# Stepwise mutation of a minibinder against a Pseudonocardia DUF1871 protein

The target, a DUF1871 domain-containing protein from Pseudonocardia or possibly one domain of it, has the sequence: MAEHRGGDTTSARATAIRALLNEWDFIGVVPHGVRDEYDCLILELGEHLDRGAGADEVQAYLSAELVTHFGLSGGRTPAGDEFVVGLLALGT

The starting design, a 64-residue minibinder, has the sequence: SPPRRGRSVRGRLERTTERLARRGLSPEEAYREIVAEIPPDPTFEAYVLSVVRSVFARMEAAAQ

This is the structural model for those sequences.
Amino acid sequence: MAEHRGGDTTSARATAIRALLNEWDFIGVVPHGVRDEYDCLILELGEHLDRGAGADEVQAYLSAELVTHFGLSGGRTPAGDEFVVGLLALGT
Amino acid sequence: SPPRRGRSVRGRLERTTERLARRGLSPEEAYREIVAEIPPDPTFEAYVLSVVRSVFARMEAAAQ
């Protein structure tokens, strides 16, 4: 049975997730020409969509990743909240 | 396999910070030296500061 959590970062959904992440750009690298800094998040975000995760679960995952992966406070921001709305719309 | 952390922006900042720390710079001095090399950008500068602080904390814990 094929696992959906493979390393496919080239699908239409993965491309949409990458675009949303780059729009959010919570560490500010996109103006410096970097568009793949958030690619490490694409697979797990796709898995959240696959299992129908709600906003609270996605927010908890992002908070944890912001702290552990990116060394930030992990607190919510309006831009991060907009990202979650956009992400969940991909799952509809 | 792990993400592209070694070639990522974060990975490059970590390595640069480690070099500056080994030269004896404080976290504040390392931060200033790194941001002097880039155009002003408050979001990215805040991220640089968070990485610098994280690296120094890790290196201090390892030296205990």

The site on the target comprises W24, H69 and F70 in helices, together with loop residues D25, F26, I27, G28, V29, P31, H32, V34, E37, G71 and L72. The structures and binding effects described here may be plausible, but all are computed rather than measured.

Each step mutates the current lead, meaning the best design so far, and is judged against it. The first lead is the starting design, which the modelling cannot place reliably on the target.

## 1. R10D and F44M

The pairing of R10D and F44M probably binds more loosely than the current lead. The binder exchanges a positive charge for a negative one in helix 1, and an aromatic ring for a flexible chain in helix 3. Neither design has a dependable pose, so contacts cannot explain the decline. Both mutations are dropped.

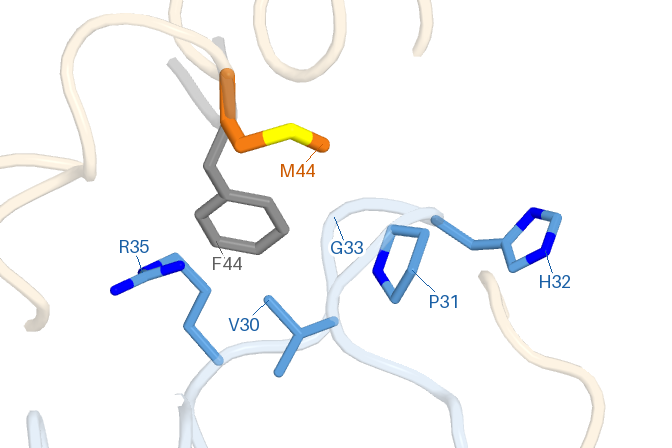
Binder F44M near target V30, P31, H32, G33 and R35, with the old binder laid onto the new pose; in the close-ups, old side chains are gray, new ones orange and target residues blue. Dashes in these pictures mark polar contacts in a single prediction; only those that persist from model to model count as bonds in the text.

## 2. P3R and R15D

If the binder takes on P3R and R15D, its engagement with the target will likely be preserved. Its opening loop gains a positive charge while helix 1 has one reversed. The binding mode remains unresolved, and the current lead stays.

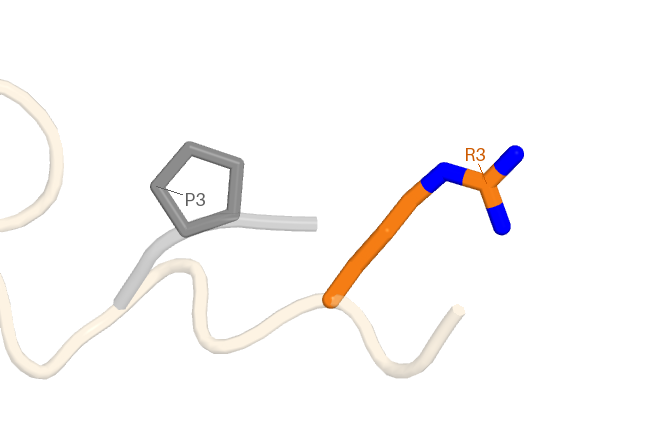
Binder P3R, with the old binder laid onto the new pose and no target residue close enough to draw.

## 3. R5K and R10E

After R5K and R10E, predicted affinity is reduced. The binder's opening loop keeps its charge, while helix 1 again turns acidic at position 10. That feature, shared with step 1, may be unfavorable, but neither step isolates it or yields trustworthy contacts. The pair is discarded.

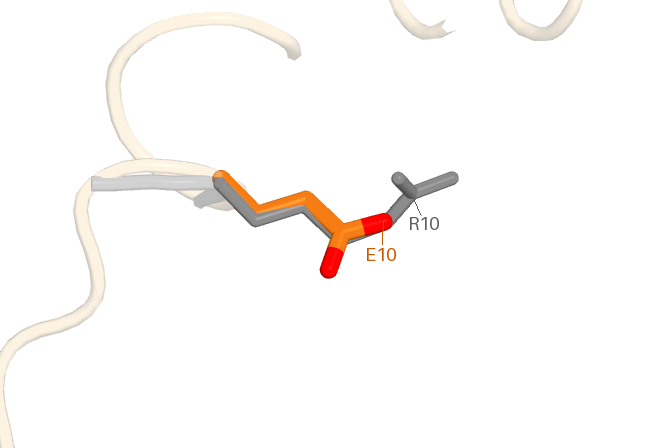
Binder R10E, with the old binder laid onto the new pose and no target residue within drawing range.

## 4. D41V and T43K

Applied to the current lead, D41V and T43K are predicted to favor binding. A well-defined pose now emerges. Binder V41, in the loop before helix 3, rests against target P31 and H32. Binder K43, in helix 3, lies along target I27 and G28 and hydrogen-bonds to the backbone of D25.

Valine plausibly suits those rings better than a charged aspartate, while lysine offers a long hydrocarbon stem ending in a hydrogen-bond donor. Their separate contributions are unknown, and both are carried forward.

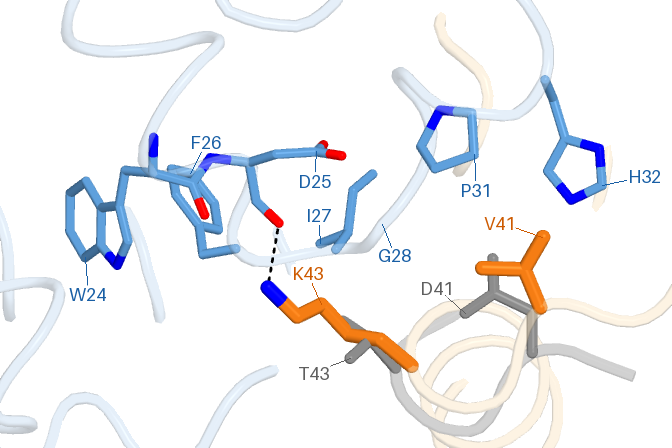
Binder T43K and D41V with target W24, D25, F26, I27, G28, P31 and H32.

## 5. R10T and S54Q

When R10T and S54Q are introduced, the modelled complex is tighter. In the current lead, binder R10 reaches from helix 1 to target F70, touching it and hydrogen-bonding to its backbone. T10 instead bonds to target E37 through both backbone and side chain, as suits a small hydroxyl-bearing residue beside a carboxylate.

In binder helix 3, S54 has no persistent contact, whereas the longer Q54 meets target G71 and hydrogen-bonds to its backbone. Either mutation could account for the gain, and both join the lead.

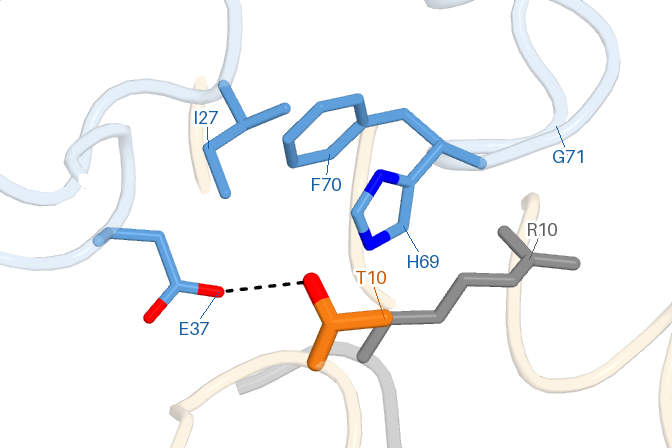
Binder R10T with target I27, E37, H69, F70 and G71.

## 6. F44A and Y47H

The F44A and Y47H variant is expected to lose much of its affinity. In the current lead, binder helix 3 sets F44 against target G28, V29 and H32, and Y47 against target I27, F70 and L72. The variant has no reliable pose. Alanine and the smaller, more polar histidine presumably cover these largely nonpolar surfaces poorly, though the blame cannot be apportioned here. Neither is kept.

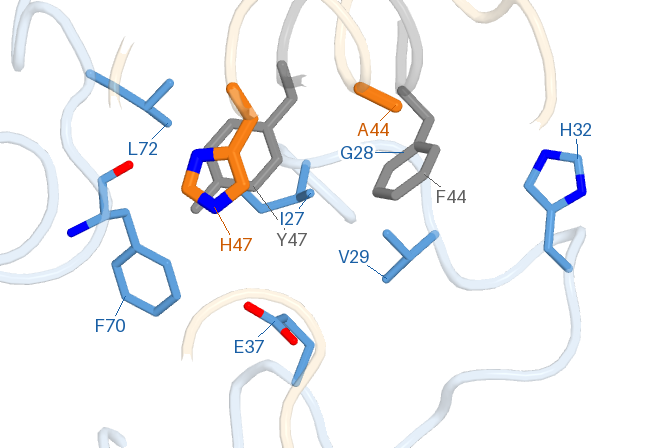
Binder Y47H and F44A with target I27, G28, V29, H32, E37, F70 and L72.

## 7. V9K and K43Q

With V9K and K43Q, binding is probably far looser than in the current lead. Binder V9, in helix 1, nestles among target V29, V34 and E37, with a backbone hydrogen bond to E37. Binder K43 runs along target F26, I27 and G28 and bonds to the D25 backbone.

The variant can no longer be placed with confidence. A long, charged residue may fit badly beside the target's valines, or glutamine may lack the reach and charge of K43. The pair is rejected.

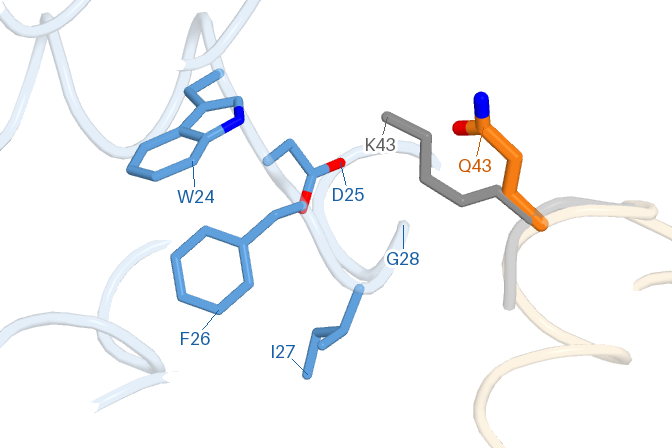
Binder K43Q with target W24, D25, F26, I27 and G28, the variant laid onto the earlier design's pose.

## 8. V41H

If the binder takes on V41H, its engagement will likely be severely impaired. Valine in this loop touches target P31 and H32, while histidine retains only P31. A compact nonpolar side chain appears to fit here better than a larger polar ring, so V41 stays.

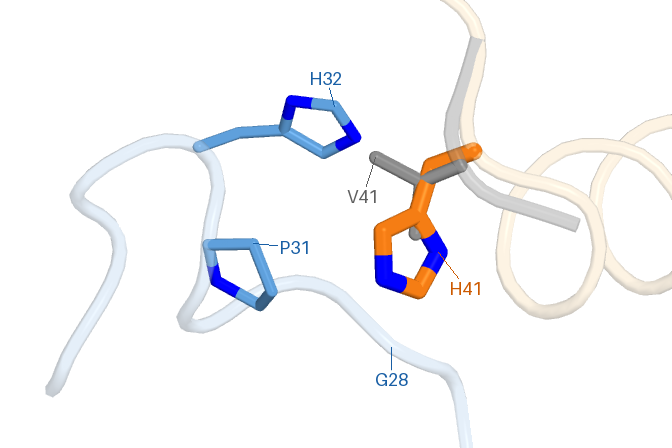
Binder V41H with target G28, P31 and H32.

## 9. Y47M

Following Y47M, computed affinity falls sharply. The contacts of binder Y47 with target I27, F70 and L72 give way to an uncertain pose. Because methionine is hydrophobic, nonpolar character alone seems insufficient. Consistent with step 6, this patch may need tyrosine's broad, rigid ring, and Y47 is retained.

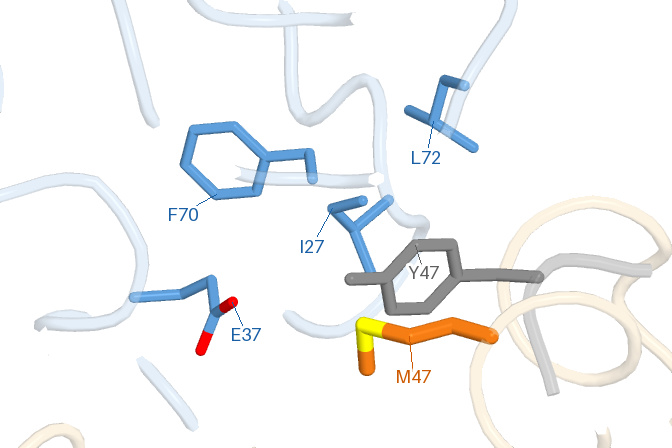
Binder Y47M with target I27, E37, F70 and L72.

## 10. S8D

Applied to the current lead, S8D is predicted to disfavor binding. This binder loop position, just before helix 1, only grazes target E37 as either serine or aspartate. The contacts thus explain little, although repulsion between neighboring carboxylates is a reasonable inference. Serine stays.

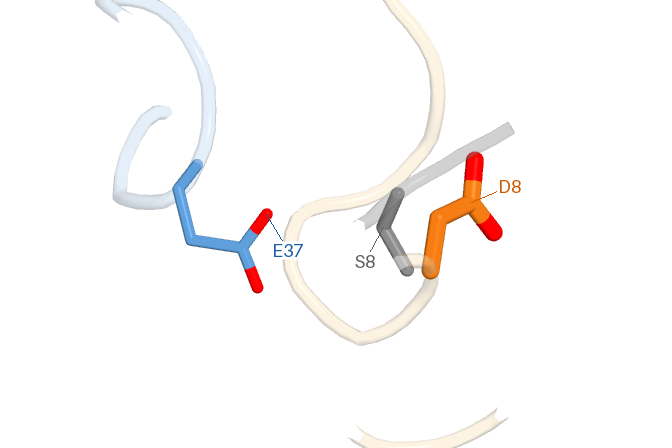
Binder S8D with target E37.

## 11. V9L

When V9L is introduced, the modelled complex is much weaker. Binder V9 fits against target V29, V34 and E37, but with leucine no dependable pose remains. Leucine is also nonpolar, only slightly larger and differently branched, which suggests a tight limit on shape that could also apply to lysine in step 7. The mutation is dropped.

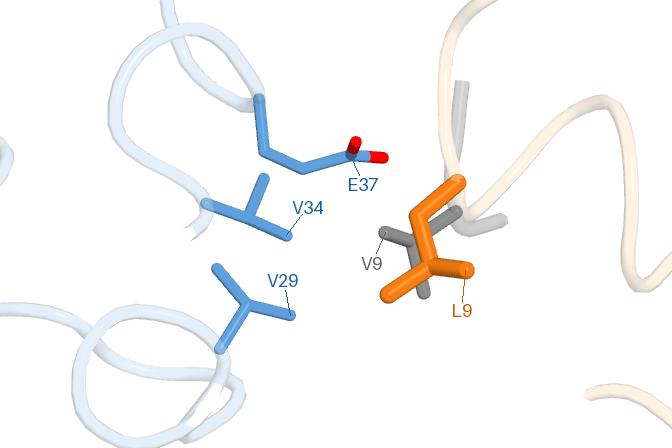
Binder V9L with target V29, V34 and E37.

## 12. F44M

The F44M variant is expected to lose a great deal of affinity. Paired with another mutation in step 1, it now stands alone. Binder F44 covers target G28, V29 and H32, whereas the methionine variant has no settled placement. A flat ring probably lies against glycine and histidine better than a flexible chain does, and the lead keeps F44.

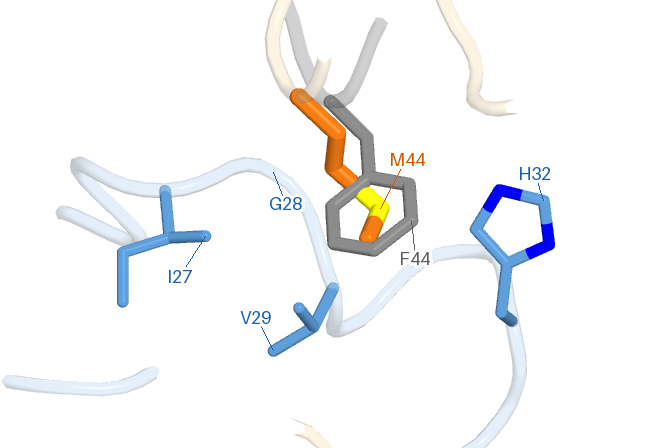
Binder F44M with target I27, G28, V29 and H32.

## 13. F44D

With F44D, the binder is probably far looser than the current lead. The packing against target G28, V29 and H32 again gives way to an unreliable pose. Aspartate would bring charge to a largely nonpolar patch, but the loss it shares with alanine and methionine is the ring, which seems the likelier common cause. It is not adopted.

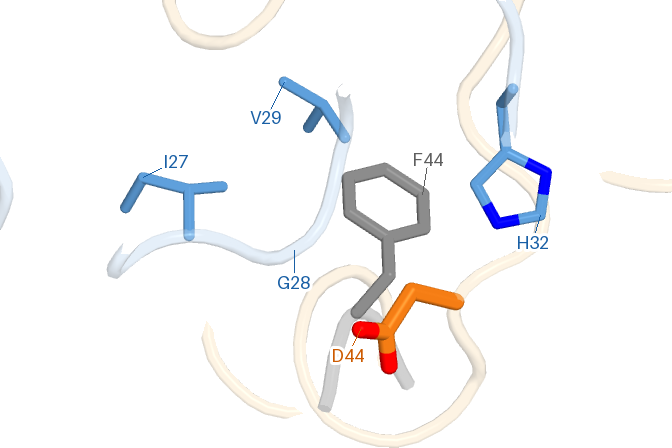
Binder F44D with target I27, G28, V29 and H32.

## 14. P39K

If the binder takes on P39K, its engagement will likely be enhanced. Proline in this loop presses against target H32, which lysine only brushes. Elsewhere, binder V41 gains a backbone hydrogen bond to H32, binder R5 gains one to the backbone of target H69, and binder K43 loses contact with target I27.

The benefit therefore seems indirect, perhaps because removing proline lets the loop settle differently. This variant becomes the current lead.

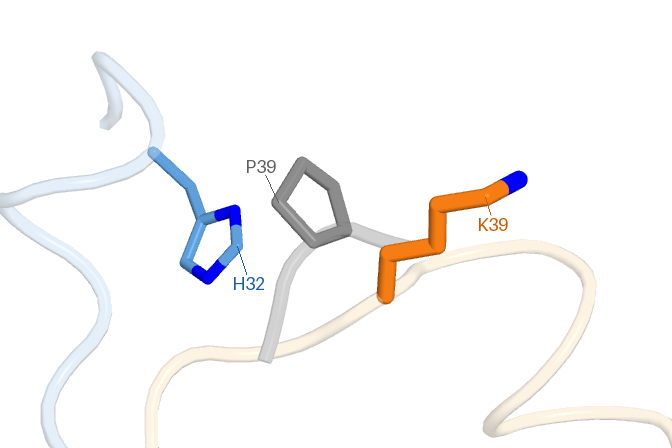
Binder P39K with target H32.

## 15. T17V

After T17V, predicted affinity is improved. Neither residue at this position in binder helix 1 makes lasting contact with the target, so the interface does not explain the gain. Replacing a hydroxyl with a methyl group might stabilize the binder's own fold. The mutation is carried forward.

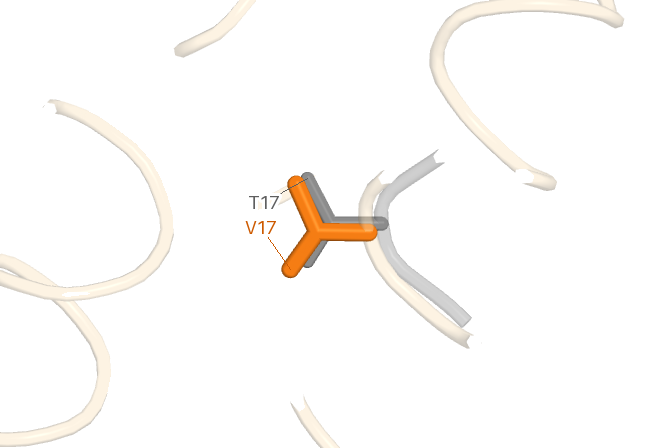
Binder T17V, with no target residue near enough to draw.

## 16. V9W

Applied to the current lead, V9W is predicted to disfavor binding strongly. Binder W9 keeps valine's contact with target V34 and its backbone hydrogen bond to E37, but no longer packs against V29 or E37. Binder V41 also loses its packing with target H32, while binder K43 regains target I27. As with lysine and leucine, a side chain larger than valine appears not to fit, and V9 stays.

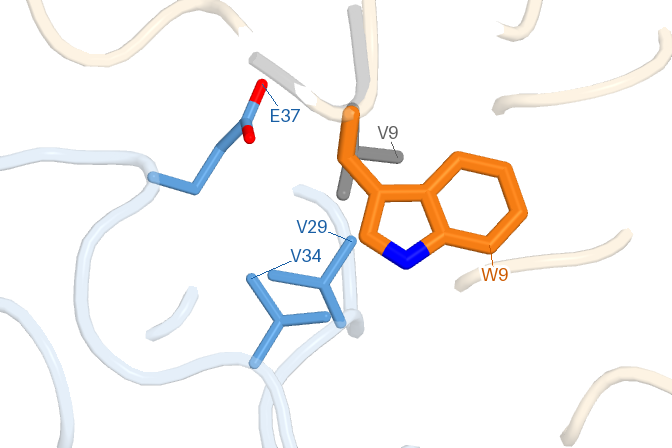
Binder V9W with target V29, V34 and E37.

## The resulting design and the target's preferences

The best design overall is the lead from step 15: SPPRRGRSVTGRLERTVERLARRGLSPEEAYREIVAEIKPVPKFEAYVLSVVRQVFARMEAAAQ

It carries R10T, T17V, P39K, D41V, T43K and S54Q. Its modelled interface is well defined, and it is predicted to bind far better than the starting design.

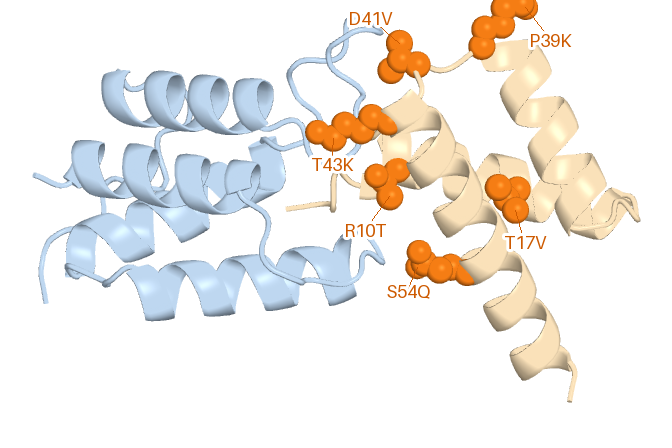
The whole final complex, with the target pale blue, the binder pale orange and side chains that differ from the start as orange spheres.

The predictions favor a binder with large aromatic residues on helix 3: F44 over target G28, V29 and H32, and Y47 against target I27, F70 and L72, where it also hydrogen-bonds to the F70 backbone. They favor compact valines at binder position 9, beside target V29, V34 and E37, and position 41, against target P31 and H32. These valines also make backbone hydrogen bonds, to E37 and H32 respectively.

Around this core, the favored binder residues are hydrogen-bond donors, although each was tested only alongside another mutation. T10 engages target E37, K43 reaches the backbone of target W24 and D25 while lying along F26 and G28, and Q54 bonds to the backbone of target G71. Binder K39 and V17 appear to help indirectly.

The predictions argue against enlarging binder V9 or V41, giving up the ring of F44 or Y47, and placing an acidic residue near target E37, at binder position 8 and, less certainly, position 10.